Designing a minibinder against a secreted Streptomyces protein

The surface that the binder covers on this secreted Streptomyces protein is built mostly from loops, with smaller contributions from helix and strand. It is rich in aromatic side chains, with acidic residues among them. The binder is a 75-residue minibinder of three helices.

Target sequence: MRKRIGLLAAAGALALVGATAPTAAADGHGKGYYGVWASNVNVREVYPDACWNYPSPTNCPGILGQVSAPTQVFVRCQFAGQPVGGNPYWVVVEVPGWTHYGVMASYYIDNRTNWIDGVPTECVWAGG

Starting binder sequence: SKEEEIRLKVKQILFRIKAADGVNEEAKLKFIKELAKIAIDEKYKKIVIELIEEFKDEDKELAEKVLKIFLKLTQ

Predicted structure:
């Protein structure tokens, strides 16, 4: 049940064209570890209502810390928020060695497409 | 269905409880109270308990604390 708009929700564009060249496939391997390509990327507290409903630096003012290349982070879920670098998605991540997960702009995740293929929009625990 | 919507809402509240745990205890309690509000309907109370029990897979200690507070709020 996806209430937020993602590239997958625009699948109609793929179905509407009998194009000879396919649209570039979404990149990603589901929930799991992904690289971070920049330095000092803020990982923010995600629990506040404003942040949860529409992540942005303003709506997610609490900062848990930063991550930098070549750190890998576990990406759990993704959803739309304020675009950063033209990427409208934000990800909830678990950082190795940290006790809390937070949210960061997906722009900084080392993945070729904005939407990360196989990462759900619903943020639930591993067994859920 | 309405039941599916409630299950998703509860799962996301539990996820936010985990996100607040050890960071903002006031927010955590607020979220537990949101679970209690859902549980005013006895049908949904059973669903909330079921999902807190499943949440033990993520964090047993937190889930047990949440269940204790939830049961006290909904007795």
């Amino acid at each position: 049940m996806r209430k937020r708009i993602g590239l997958l929700a625009a699948a109609g564009a793929l179905a509407l064209v009998g194009a000879t060249a396919p649209t570039a496939a979404a990149d990603g391997h589901g929930k799991g570890y992904y690289g971070v390509w920049a330095s000092n990327v803020n990982v923010r507290e995600v629990y506040p209502d404003a942040c949860w409903n529409y992540p942005s630096p303003t709506n997610c003012p609490g900062i848990l810390g930063q991550v930098s290349a070549p750190t890998q982070v576990f990406v759990r879920c993704q959803f739309a928020g304020q675009p950063v670098g033209g990427n409208p998605y934000w990800v909830v991540v678990e950082v190795p060695g940290w006790t809390h997960y937070g949210v960061m702009a997906s722009y900084y995740i080392d993945n070729r497409t904005n939407w990360i293929d196989g990462v759900p929009t619903e943020c639930v625990w591993a067994g859920g | 269905s309405k039941e599916e919507e409630i299950r998703l809402k509860v799962k996301q509240i539990l996820f936010r409880i985990k996100a607040a745990d050890g960071v903002n205890e006031e927010a955590k309690l607020k979220f537990i109270k949101e679970l209690a509000k859902i549980a005013i309907d006895e049908k949904y109370k059973k669903i909330v308990i079921e999902l807190i029990e499943e949440f033990k897979d993520e964090d047993k200690e937190l889930a047990e604390k949440v269940l204790k507070i939830f049961l006290k709020l909904t007795q």

All structures and effects described here are predictions from a structural model, and none has been verified by experiment.

At the start, binder helix 1 lies along target W52, Y101, V124 and W125. The following loop and helix 2 gather around target Y47, and helix 3 reaches target W125. Each step makes one substitution in the template, meaning the best design so far, and is compared with it.

The first step, E4->K in binder helix 1, scores above the starting design. Neither side chain makes steady contact with the target, so the contacts do not explain the gain. Exchanging a negative charge for a positive one may suit the acidic target surface from a distance, or may suit the binder's own helix. K4 enters the template.

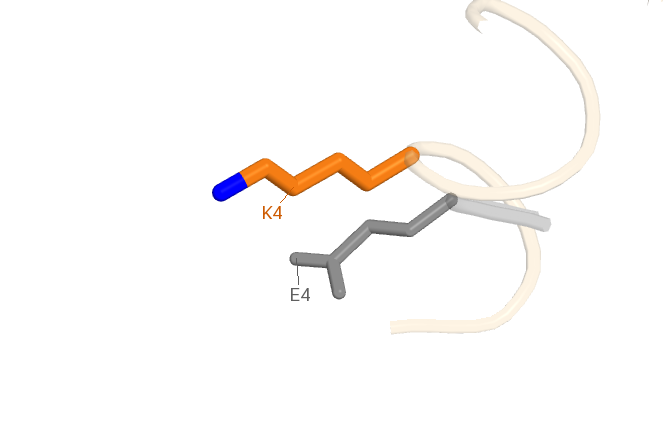
E4->K, with no target residue near enough to draw; close-ups show the old side chain in gray, the new in orange and target residues in blue. These views use one predicted model apiece and draw its polar contacts as dashes; a bond that most other predictions lack is treated as absent in the text.

K28->R, in helix 2, is predicted to impair binding. The charge stays the same, and neither residue has a steady partner on the target. Elsewhere, binder Q12 loses contact with target W52, but this offers no clear explanation for the decline. The template keeps K28.

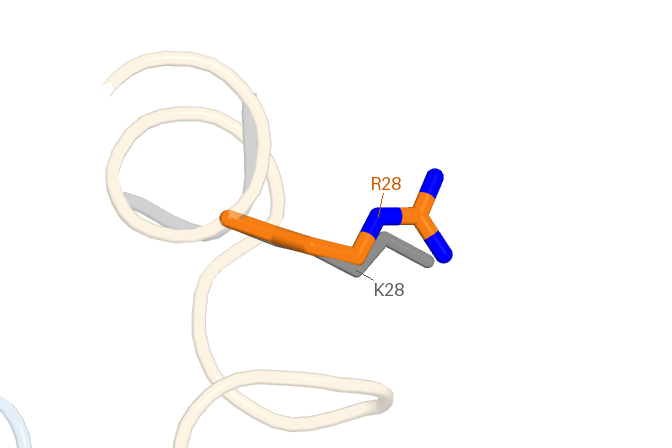
K28->R, with no target residue close enough to appear.

F31->Y, also in helix 2, is expected to help. The phenylalanine rests against target Y47, whereas the tyrosine, with its added hydroxyl, hydrogen bonds to the backbone of Y47 and to target D49. Binder R16 gives up its own hydrogen bond to that backbone and its salt bridge with D49, and Q12 leaves target W52. The tyrosine thus takes over the arginine's polar partners, and plausibly serves them better. Y31 is carried forward.

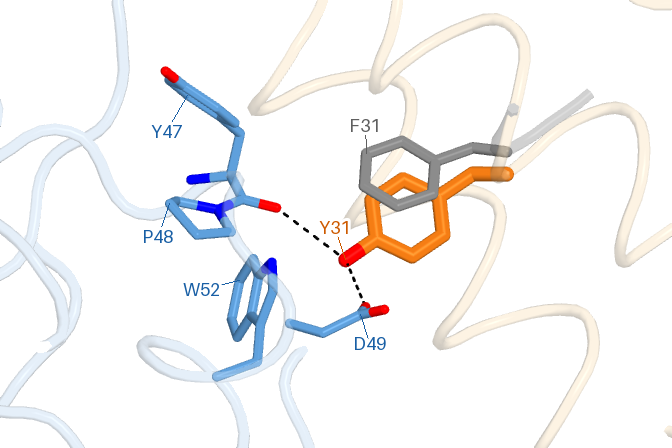
F31->Y beside target Y47, P48, D49 and W52.

E58->F, in helix 3, scores level with the template. The glutamate hydrogen bonds to target Y101 and lies against target W125, while the phenylalanine keeps only the W125 contact. A larger nonpolar face may just offset the lost bond, or that bond may be worth little. E58 stays for this round.

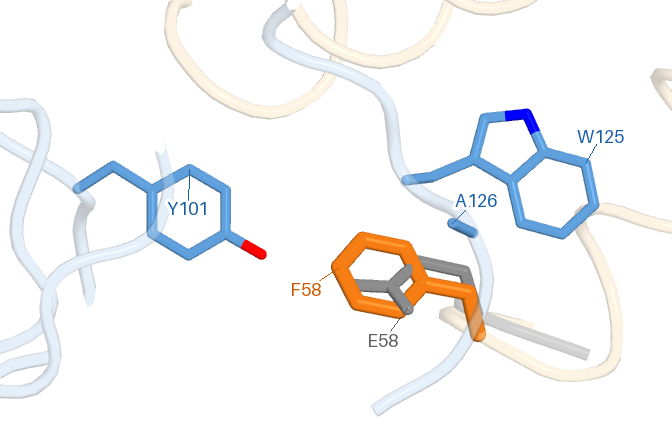
E58->F with target Y101, W125 and A126.

R16->E, in helix 1, is predicted to impair binding severely. In the template the arginine lies against target W52, and with glutamate the model cannot place the binder with confidence, so there are no new contacts to read. Arginine's long, flat-ended, positive side chain suits a tryptophan ring. Glutamate is shorter and would bring a negative charge near target D49, a likely source of repulsion. R16 is retained.

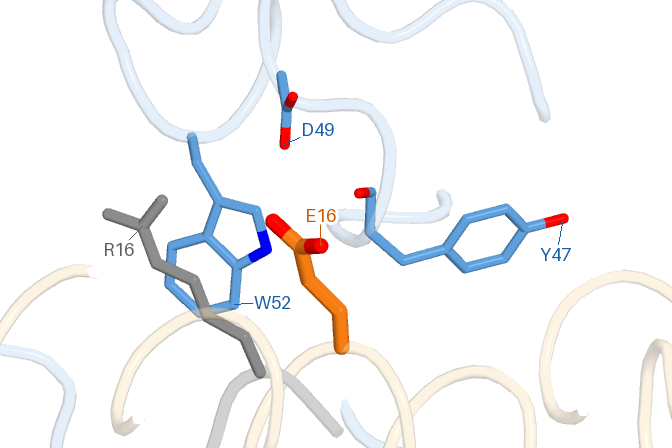
R16->E with target Y47, D49 and W52.

V23->K, in the loop after helix 1, scores far below the template. The valine nestles among target E45, Y47 and H100. Lysine keeps these neighbors and adds a salt bridge with E45, but binder N24 loses its hydrogen bond to Y47 and binder A27 no longer touches that ring. An unfavorable approach between binder E34 and target D49 also disappears, without rescuing the design. The longer, charged side chain seems to disturb the fit around Y47, and it is discarded.

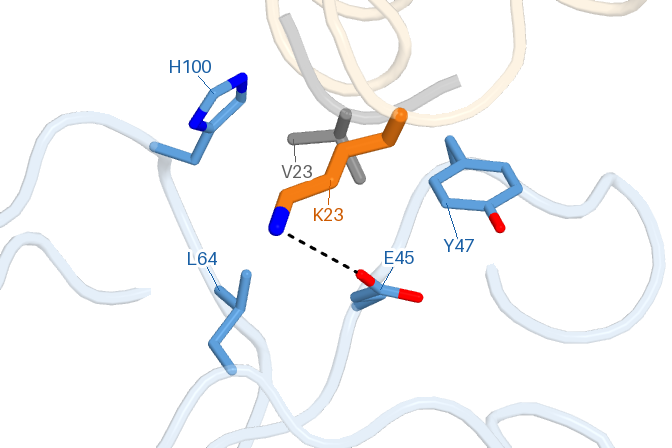
V23->K among target E45, Y47, L64 and H100.

With L14->V in helix 1, predicted binding is essentially unchanged. Both leucine and the shorter valine touch target W125, which suggests that this contact tolerates some variation in the size of a nonpolar side chain. The template keeps L14.

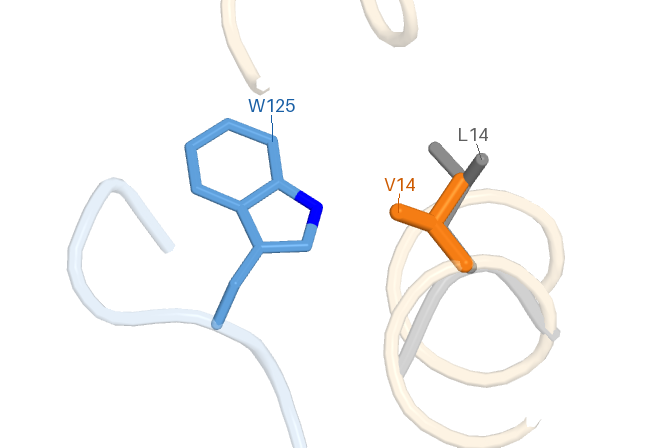
L14->V next to target W125.

F15->M, in helix 1, is expected to hurt. The phenylalanine sits in a pocket lined by target W52, R76, V92, Y101, C123, V124 and W125. Methionine still reaches R76, Y101, C123 and V124, but loses V92 and both tryptophans. Binder E54 gains contact with W125, without making up the difference. A slim, flexible chain probably fills this largely nonpolar pocket less well than a broad ring, and F15 remains.

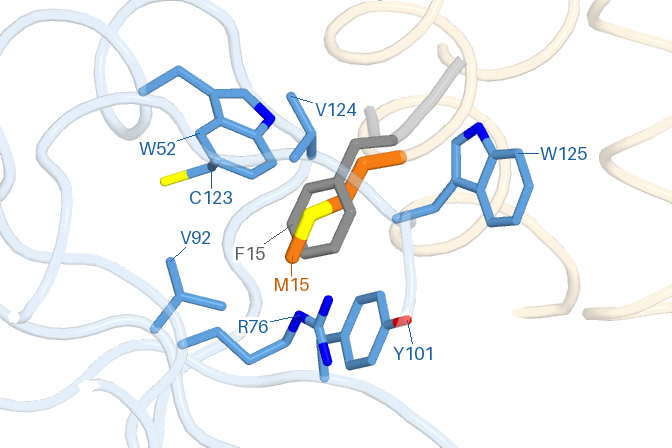
F15->M amid target W52, R76, V92, Y101, C123, V124 and W125.

E54->Q, in helix 3, scores about the same as the template. The glutamate only grazes target W125, and the glutamine just brushes target G128 at the end of the chain. With so little contact, the charge at this position appears to matter little. The substitution is not adopted.

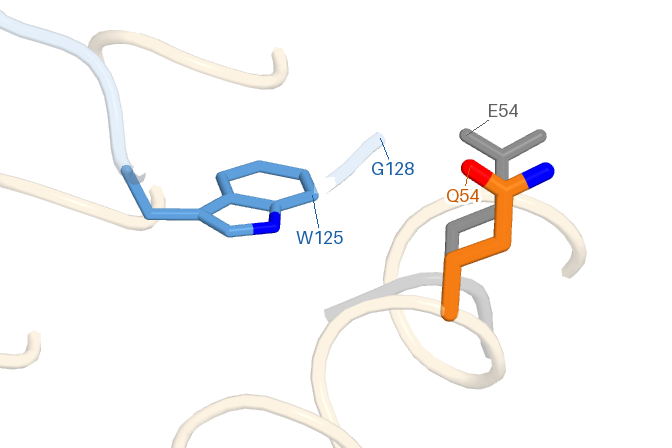
E54->Q near target W125 and G128.

For V23->H in the binder loop, the prediction is a large loss of binding. Histidine keeps the valine's contacts with target E45, Y47 and H100, adds hydrogen bonds to E45 and H100, and reaches target L64. Elsewhere, binder A20 meets Y47, and E54 replaces E58 against target W125. These contacts do not obviously explain the loss. Lysine and histidine both add polar interactions here and both fare much worse, suggesting that the site prefers something compact and nonpolar. V23 stays.

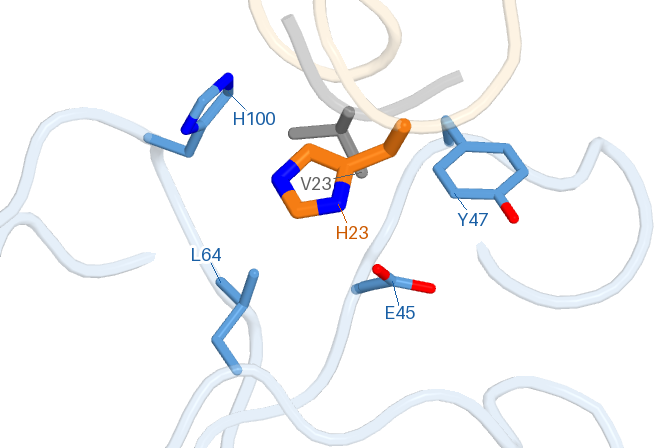
V23->H with target E45, Y47, L64 and H100.

N24->V, at the next loop position, is expected to hurt badly. The asparagine both touches target Y47 and hydrogen bonds to it, while valine can only touch it. Binder V23 also shifts off Y47 and meets target L64, Y31 loses its bond to the Y47 backbone, and A19 comes against target Y101. Asparagine often supports backbone shapes that are difficult for a branched residue such as valine, so the cost may lie in the loop's shape as well as the missing bond. N24 is kept.

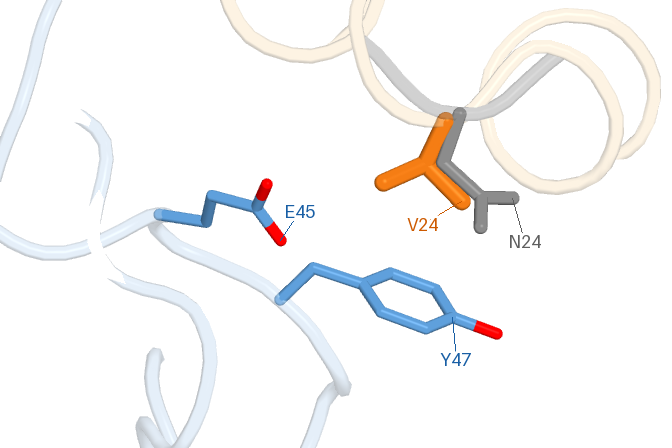
N24->V beside target E45 and Y47.

F15->I, in helix 1, scores below the template. Isoleucine holds on to target Y101, V124 and W125 but loses the phenylalanine's contacts with W52, R76, V92 and C123. Binder E54 again settles against W125. Methionine and isoleucine each cover only part of the pocket, so being hydrophobic appears insufficient without the ring's size and shape. The template keeps F15.

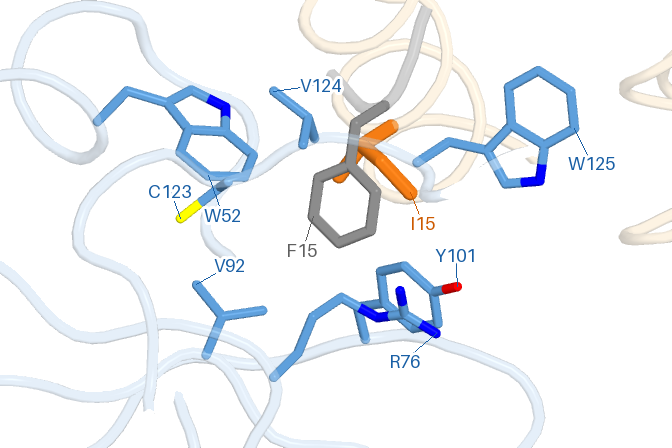
F15->I amid target W52, R76, V92, Y101, C123, V124 and W125.

E58->V, in helix 3, is predicted to improve binding. Valine keeps the contact with target W125 and gives up the glutamate's hydrogen bond to target Y101. That tyrosine now hydrogen bonds to the backbone of binder F15 and A19 and rests against A19. Phenylalanine at 58 also removes the glutamate's bond but brings no gain, so valine's small size may be what lets Y101 settle against helix 1. V58 joins the template.

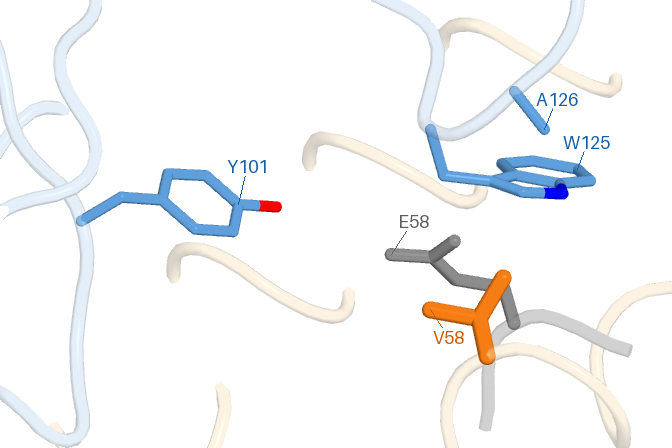
E58->V with target Y101, W125 and A126.

F55->I, also in helix 3, is expected to hurt. Both side chains touch target W125, but with isoleucine, target Y101 loses its backbone hydrogen bonds to binder F15 and A19, along with its packing against A19. The phenylalanine ring may therefore help hold this part of the interface in position, beyond its direct contact. F55 is retained.

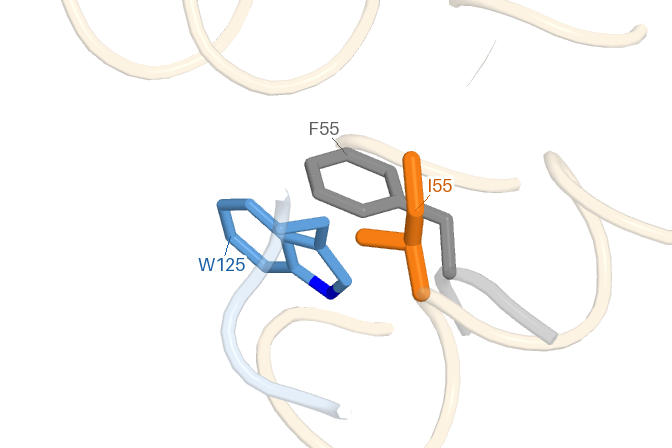
F55->I against target W125.

A19->F, at the end of helix 1, scores far below the template. The alanine lies against target Y101 and hydrogen bonds to it through the backbone. With phenylalanine, no reliable arrangement of the complex emerges. The likely cause is crowding, since a space that suits a methyl group may have no room for a ring. A19 stays.

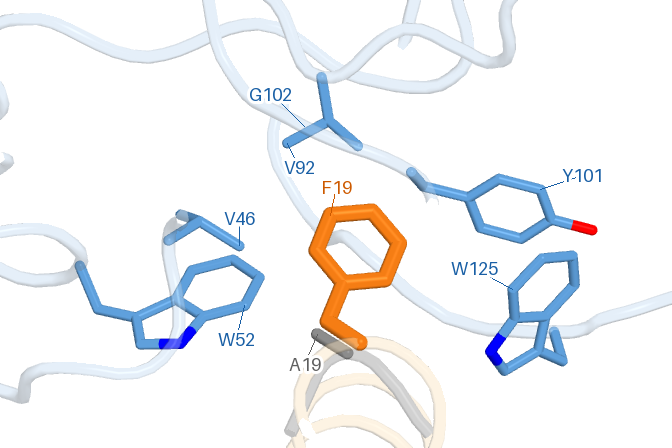
A19->F with target V46, W52, V92, Y101, G102 and W125.

Y31->L, in helix 2, leaves predicted binding about where it is. Leucine cannot make the tyrosine's hydrogen bonds to target D49 and the Y47 backbone, and it only skims Y47. Binder N24 also loses its bond to Y47. In exchange, binder R16 regains its bond to the Y47 backbone, while Q12 returns to target W52 and bonds to the backbone of target C123. These gains may balance the losses, so the tyrosine's bonds appear replaceable. The template keeps Y31.

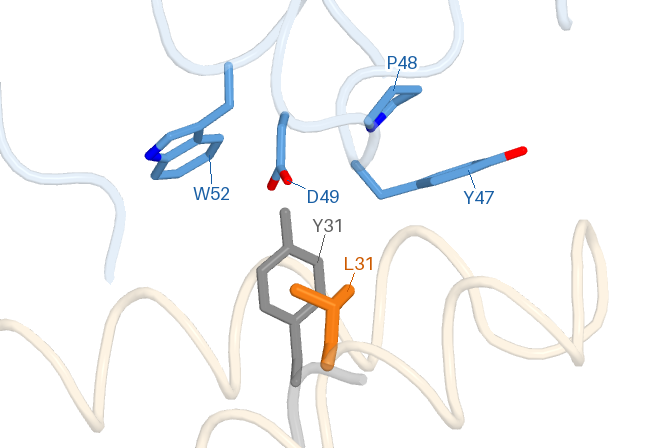
Y31->L beside target Y47, P48, D49 and W52.

A39->G, in helix 2, makes no appreciable difference to predicted binding. Neither residue has a steady target contact. Glycine generally makes a helix less stable, but no cost is evident here. The substitution is not carried forward.

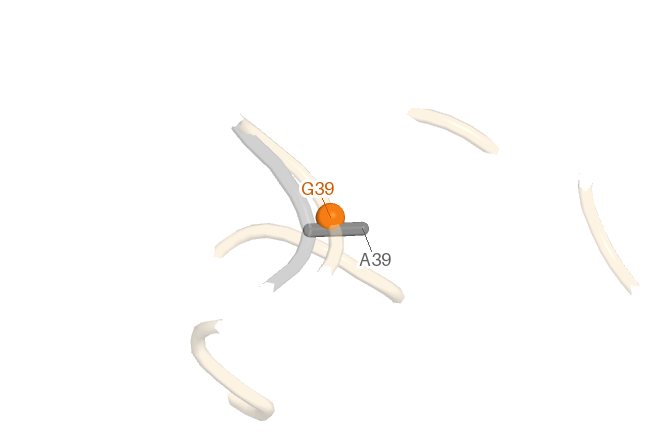
A39->G, with no target residue within drawing distance.

The best design overall carries E4->K, F31->Y and E58->V. It scores far above the starting binder, and its interface is predicted with confidence.

Final binder sequence: SKEKEIRLKVKQILFRIKAADGVNEEAKLKYIKELAKIAIDEKYKKIVIELIEEFKDVDKELAEKVLKIFLKLTQ

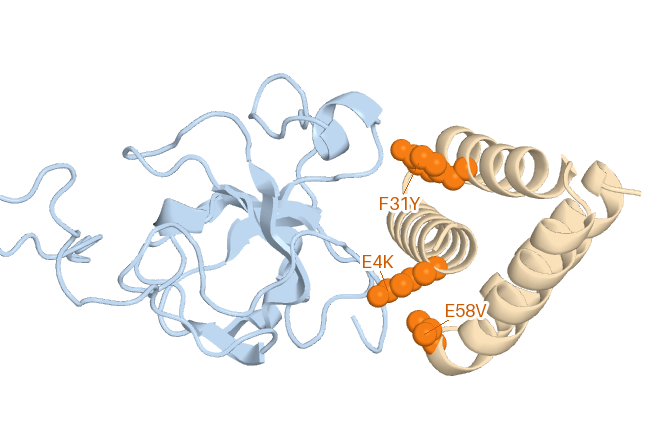
The whole final complex, with the target in pale blue, the binder in pale orange and the side chains that differ from the start as orange spheres.

The predictions favor a binder that fits closely around this target's aromatic residues. Binder position 15 does best with phenylalanine, spanning the pocket between target W52, Y101 and W125, and position 16 with arginine against W52. Around target Y101 and W125, the favored combination is a small alanine at 19, phenylalanine at 55 and a compact valine at 58. Around target Y47, it is valine at 23 and asparagine at 24, with tyrosine at 31 bonding to the Y47 backbone and D49, although leucine does about as well there. Lysine is favored over glutamate at 4 despite having no steady contact, and positions 14, 39 and 54 tolerate the substitutions tried.

The predictions argue against an acid at 16, a bulky ring at 19, larger polar residues at 23, valine at 24, and aliphatic replacements for the rings at 15 and 55. Arginine at 28 is also disfavored, for unclear reasons. On this surface, an added salt bridge or hydrogen bond is not by itself a sign of better predicted binding, and the fit of the neighboring residues appears to count for at least as much.